A phenylalanine juts from a helix of the target, subunit IIB of a Lachnospiraceae PTS sugar transporter, at the site where a 66-residue minibinder is modelled. Every structure and effect on binding described here comes from computation, not experiment.

Target sequence: MIRLLRVDDSFLYGKKALLWINATRAKVIVLIDNGLRFDYFAQSLLTMACPPQAELVFLDVEEARAAAGQYRNSREPVLMVAGSFSQLLGLSPSLEGVVRVNVGSVRESSSDELQALKKLREQDMEFEICDLPEDVPVRLE

Starting binder: MSEVDRLLRRFMRLLRANRKRVEAAGFSPKDARALFEGRDGEEFRDALAWLYRFVRRRSRRRRRRR

Computed backbone of the complex, before any changes:
């Protein structure tokens, strides 16, 4: 079961990861980013920075599309984090039934990112800005 | 051996294996040791998170030398 779908270009680590793992009871954290998938230095840093209760899995967009059904149907709670709206858009055909997206840290909005967000909204996805679980969610319009 | 000592050893090995990238970002192994010295596990992971953002950010932008 996918307990949370999040967009965050800093992904998830440290205290933030612990708070979200506790809030979702996640056992698996799937980090989806075409750049991160092959950046083994960054992967090592994130793995060491992640609390040990959850397993980190690094996928590119294509791998995540192929695996989405497994994570949707998994008995273990899954937390998914995409590195950008464009990559979430590439994954979205496989996320049937997931309509609410949590937005964390996103860097400067490019025209490609704004266009991807627009297309995701046209697919009836709803976006909330919420960096930490205790934050009051702010709807992204 | 404590979990923090184990993590620090892994961290220092990682930095040495990636020295060029770390130094290009303006971070040295001496700074790394000082950053993590005396921390507990949660503080250590937060420091790693800071370093990840630091190295990622600096590797995207060229630094003028001197």
């Amino acid at each position: 079961m996918i307990r949370l779908l999040r967009v965050d270009d800093s992904f998830l680590y440290g205290k933030k990861a612990l708070l979200w793992i506790n809030a979702t009871r996640a056992k698996v954290i799937v980090l989806i980013d075409n750049g991160l998938r092959f950046d083994y230095f960054a992967q090592s840093l994130l793995t060491m920075a992640c609390p040990p209760q959850a397993e980190l899995v690094f996928l590119d967009v294509e791998e995540a599309r192929a695996a989405a059904g497994q994570y949707r149907n998994s008995r273990e709670p899954v937390l998914m984090v995409a590195g950008s709206f464009s990559q979430l858009l590439g994954l979205s055909p496989s996320l049937e039934g997931v309509v609410r997206v949590n937005v964390g840290s996103v860097r400067e909005s490019s025209s490609d990112e704004l266009q991807a967000l627009k297309k995701l909204r046209e697919q009836d996805m709803e976006f909330e800005i919420c960096d930490l679980p205790e934050d009051v969610p702010v709807r992204l319009e | 051996m404590s979990e923090v000592d184990r993590l620090l050893r892994r961290f220092m090995r990682l930095l040495r294996a990636n020295r060029k990238r770390v130094e290009a970002a303006g971070f040295s192994p001496k700074d790394a040791r000082a950053l993590f010295e005396g921390r507990d596990g949660e503080e250590f992971r937060d420091a790693l998170a800071w370093l990840y953002r630091f190295v990622r950010r600096r590797s995207r932008r060229r630094r003028r030398r001197r």

That phenylalanine, F41, forms a nonpolar ridge with target L45 and M48. The binder's first helix lies along it, while its third helix reaches target Y13 and the surrounding loop. Each variant is compared with the reference, the best design so far, initially the starting binder.

Under F11D+N18I, predicted affinity for the target goes down. In the reference, binder F11 rests on target L45 and M48, and binder N18 on F41; the variant cannot be placed reliably. A carboxylate against the nonpolar ridge is a plausible cost, although the two edits are not separated.

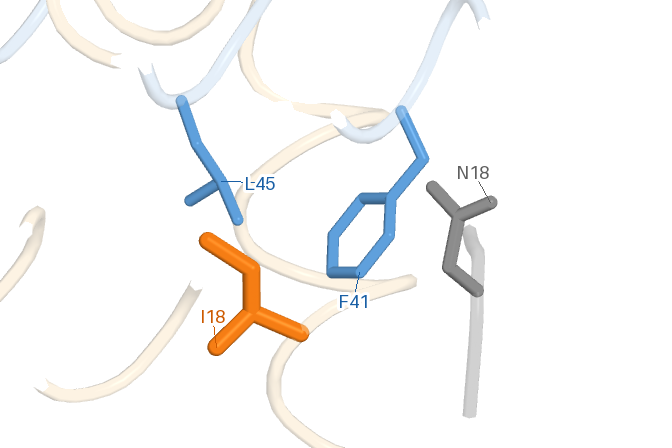
N18I beside target F41 and L45, with the variant laid onto the reference pose, the old side chain gray, the new one orange and target residues blue. Only one of the repeated predictions is pictured each time, with dashes for its possible hydrogen bonds; the text follows the consensus of the predictions, so the two can differ.

The computed effect of R21Y+V22L on binding is negative. Binder R21 forms a salt bridge with target D39 and, like binder V22, leans on F41. Tyrosine cannot supply that charge, and leucine may crowd the ring, but the variant's pose is too uncertain to tell.

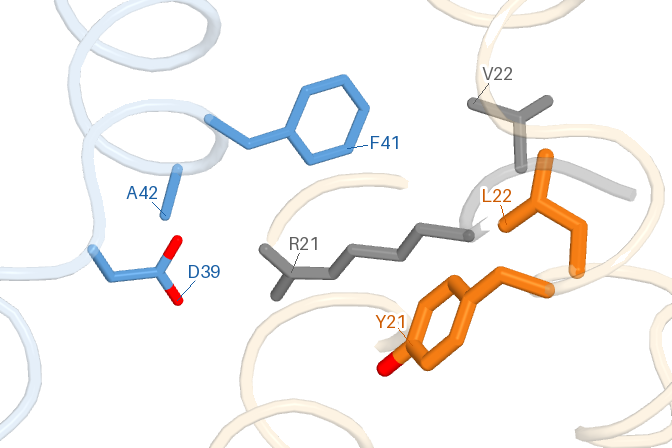
R21Y+V22L with target D39, F41 and A42.

Modelled binding, given R21Q alone, drops. Again no dependable pose emerges. Glutamine is polar but shorter than arginine and neutral, which suggests that this position needs the reach and charge to pair with target D39.

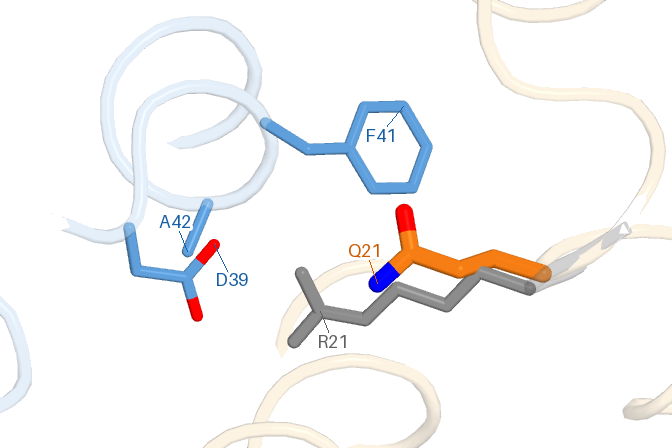
R21Q with target D39, F41 and A42.

In the next variant, D46Y renders the binder about as sticky toward the target as before, by prediction. The aspartate's hydrogen bond to the backbone of target K15 gives way to tyrosine packing against G14 and K15, and binder R53 loses its hydrogen bond to target Y13. Gains and losses appear to cancel, and the starting binder remains the reference.

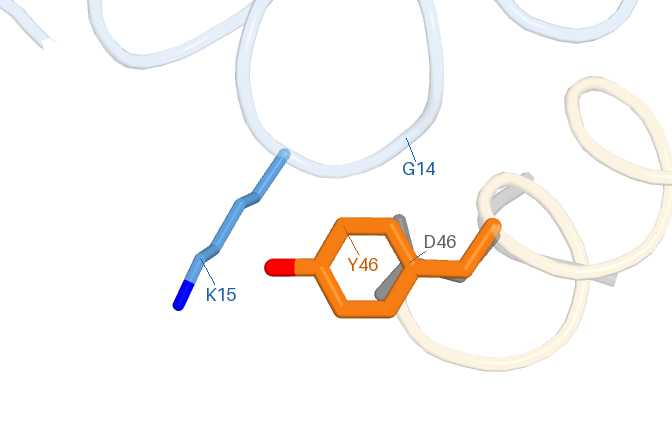
D46Y with target G14 and K15.

Following F11L, the binder is expected to hold the target more tightly. The phenylalanine presses against target L45 and M48, whereas leucine only grazes them, so the contacts do not explain the gain. Perhaps a smaller side chain that is still nonpolar lets the helix settle more comfortably. F11L is carried forward.

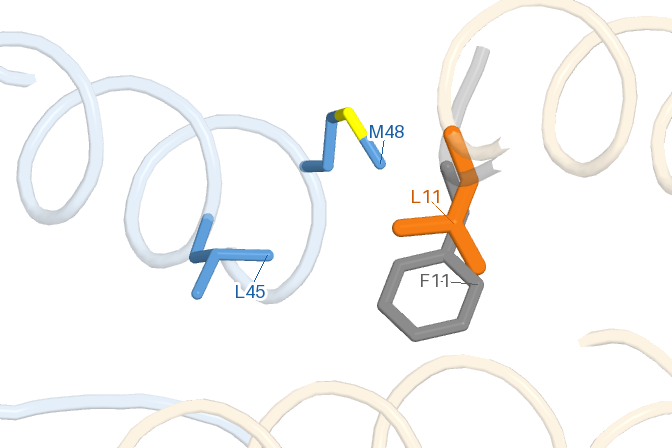
Binder F11L with target L45 and M48.

Under Y52F, computed affinity goes up. The ring keeps its contacts with target A42, L45 and L46 and adds target S10 and F11. Removing the hydroxyl probably suits this largely nonpolar pocket, since burying a polar group without a partner is costly. The edit joins the reference.

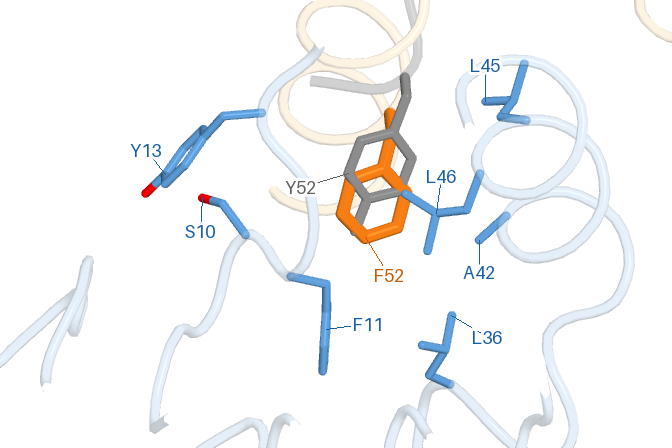
Y52F among target S10, F11, Y13, L36, A42, L45 and L46.

The predicted effect of V22A on binding is negative. Valine sits against target F41, which alanine scarcely reaches. The third helix also adjusts: binder F52 trades target L45 for L36, and binder V55 picks up L45. Reduced cover over F41 is a likely cause of the loss.

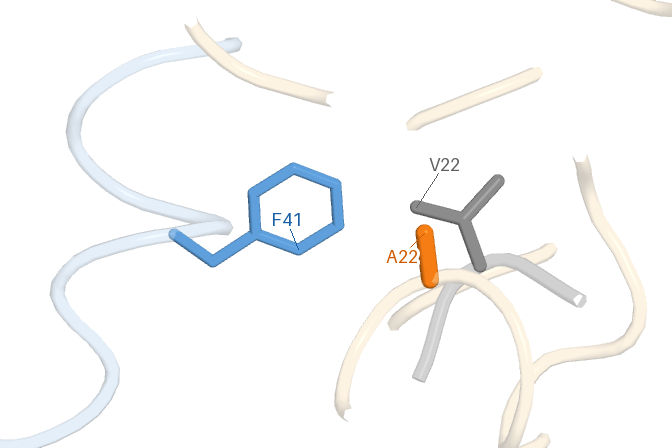
V22A with target F41.

Binding to the target, given L15N, drops sharply in the model. Binder L15 is another neighbour of target F41, and with asparagine there the binder has no trustworthy placement. The two side chains are similar in size, so the penalty presumably comes from putting a water-seeking amide where the ring meets hydrocarbon.

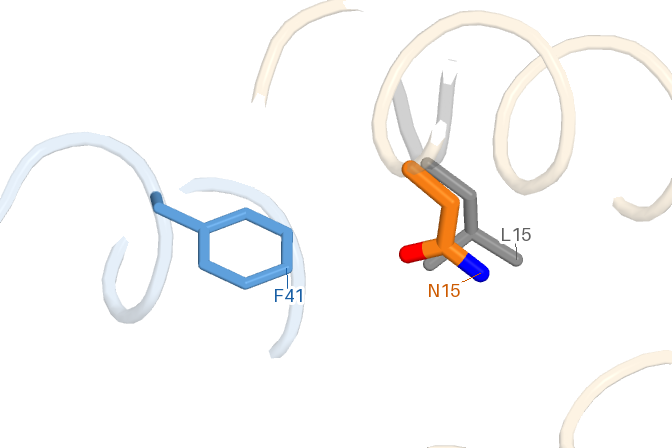
L15N with target F41.

Together, V4A+A49Y leave the binder's predicted hold roughly unchanged. Binder position 4 makes no lasting contact in either form. At binder position 49, alanine touches only target Y13, while tyrosine also reaches target L12, G14, L46 and A49. Elsewhere, binder F52 gains target L36, and binder R57 approaches the similarly charged target R107. The broader footprint brings no net benefit, and neither edit is kept.

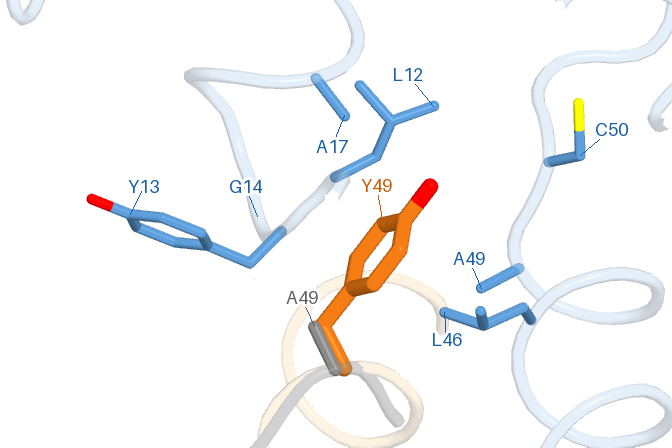
Binder A49Y with target L12, Y13, G14, L46 and A49.

Following L48A+R53L, the binder is predicted to bind more tightly. Alanine at binder position 48 preserves leucine's contacts with target M48 and A49 using less bulk. Binder R53, which in the current reference hydrogen-bonds to target S10, becomes a leucine lying against target Y13. A closer fit, the new nonpolar contact or both could be responsible, and the pair is carried forward.

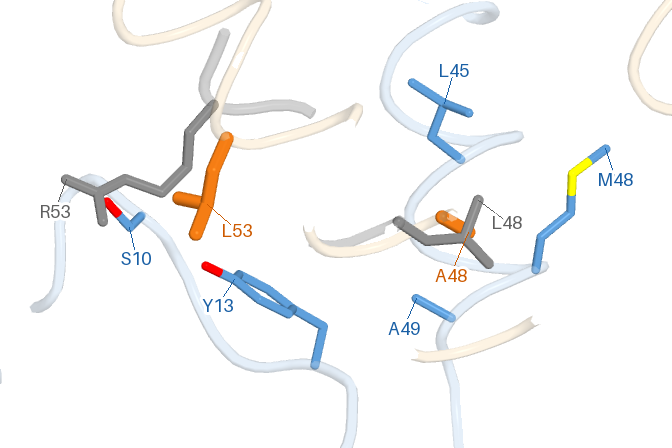
L48A+R53L with target S10, Y13, L45, M48 and A49.

Under S59E, modelled affinity goes up. Neither serine nor glutamate touches the target consistently, so the contacts offer no explanation. A negative charge might stabilize the arginine-rich end of the binder's helix, though that is conjecture. This variant becomes the reference.

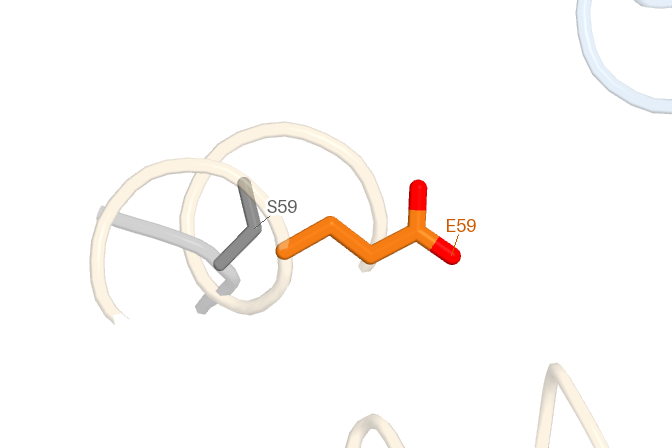
S59E, with no target residue near enough to be drawn.

The computed effect of R10Q on binding is essentially neutral. Arginine and glutamine both lie against target M48, suggesting that this contact depends on the side chain's hydrocarbon stem more than on its charge. The reference keeps R10.

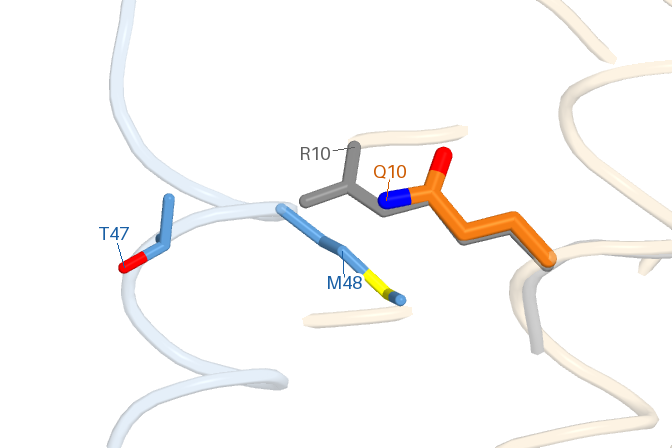
R10Q with target T47 and M48.

Predicted binding, given A49Y on its own, drops steeply. The alanine's contact with target Y13 is replaced by a hydrogen bond to the backbone of target S10 and packing against L12, G14 and L46. The whole binder shifts, gaining contacts through its P29 and K30, while its R10 leaves target M48 and its L14 leaves target F41 and S44. The large ring seems to lever the first helix away from the ridge. Its earlier tolerance, alongside V4A and before the edits at 48, 53 and 59, suggests a dependence on the surrounding sequence.

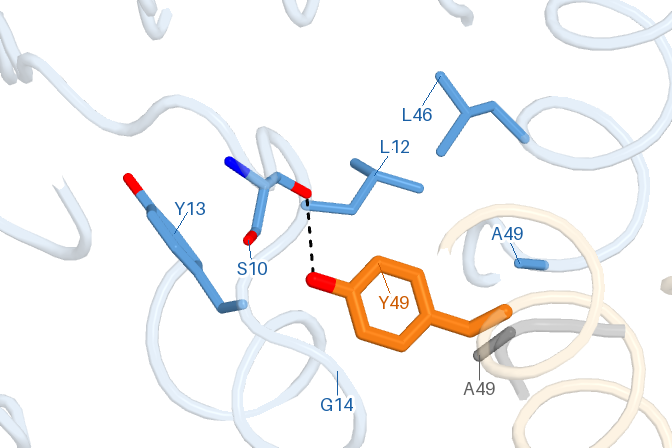
Binder A49Y with target S10, L12, Y13, G14, L46 and A49.

In the model, R21M+F44N renders the binder far less sticky toward the target. Binder R21 gives up target D39 and F41, binder F44 gives up target M48, and neither replacement finds a stable partner. The binder slides, so that its L7, R10 and L11 meet F41 in place of L14. Both original residues may help hold the helices in register, but their shares cannot be separated.

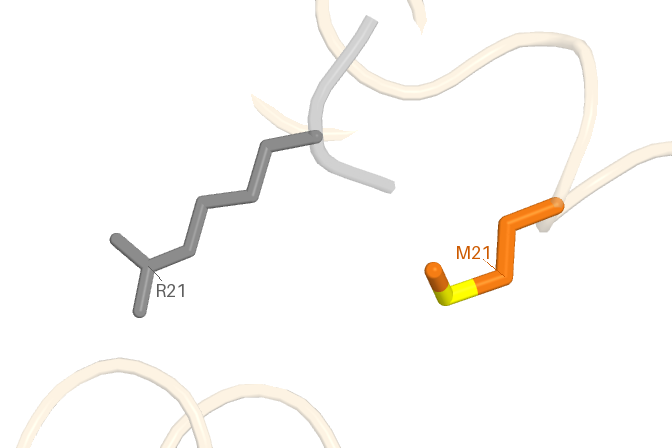
R21M, with the old binder laid onto the new pose and no target residue near enough to be drawn.

Following V22T, the binder is expected to bind much less tightly. Valine's contact with target F41 gives way to a complex with no well-defined pose. Threonine has almost the same shape, with a hydroxyl replacing a methyl, so polarity beside the ring is the likely problem.

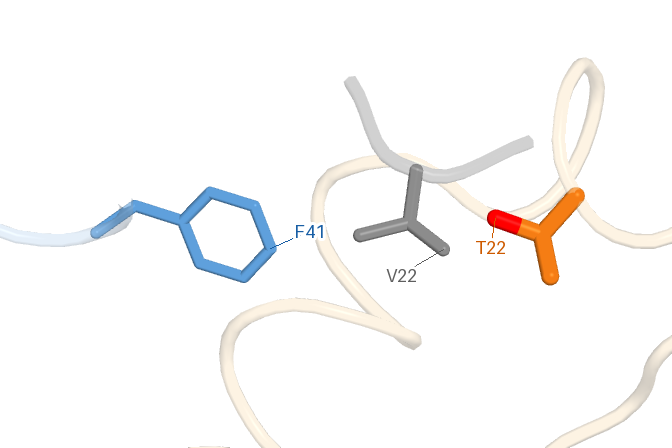
V22T beside target F41, with the variant laid onto the reference pose.

Under R21V+E42F, predicted affinity goes down by a wide margin. Valine still touches target F41 but cannot form the salt bridge to D39. Binder position 42 merely brushes the target, at K15 before and L18 afterward. Among other rearrangements, binder R56 exchanges its hydrogen bond to the target D9 backbone for a salt bridge to D33, and binder F52 loses target Y13. The missing D39 pairing fits every loss involving position 21, though E42F may contribute.

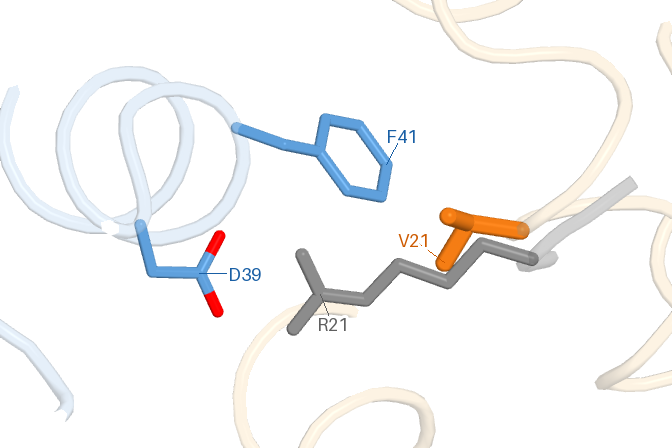
R21V with target D39 and F41.

The best design overall carries F11L+L48A+Y52F+R53L+S59E and is predicted to bind far better than the starting binder, with a confidently modelled interface.

Final binder: MSEVDRLLRRLMRLLRANRKRVEAAGFSPKDARALFEGRDGEEFRDAAAWLFLFVRRRERRRRRRR

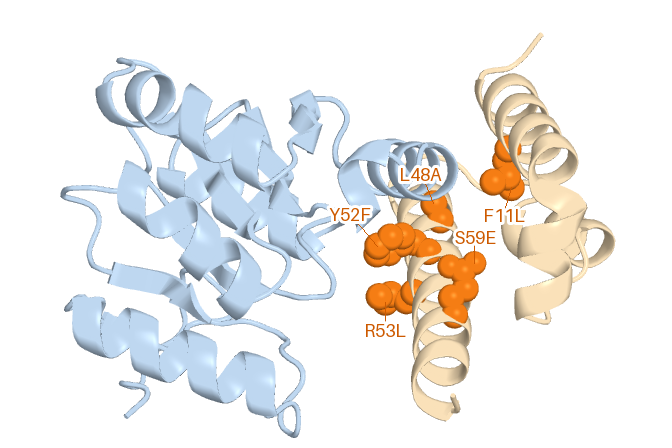
The final complex, with the target pale blue, the binder pale orange and the side chains that differ from the start as orange spheres.

The predictions favor a binder that surrounds target F41 with a mostly nonpolar collar, including L14, L15 and V22, and places R21 at its edge to pair with target D39. On the binder's third helix, they favor phenylalanine at 52 for the pocket lined by target F11, Y13, A42, L45 and L46. They also favor, as a pair, a small A48 against target M48 and A49 and a nonpolar L53 against target Y13. Leucine at binder position 11 and glutamate at 59 help for reasons the contacts leave open.

The computed results argue against polar side chains at binder positions 15 and 22, against shrinking V22 and against replacing R21. Binder position 49 is safest as alanine, since tyrosine there touches more of the target but at best leaves predicted binding level.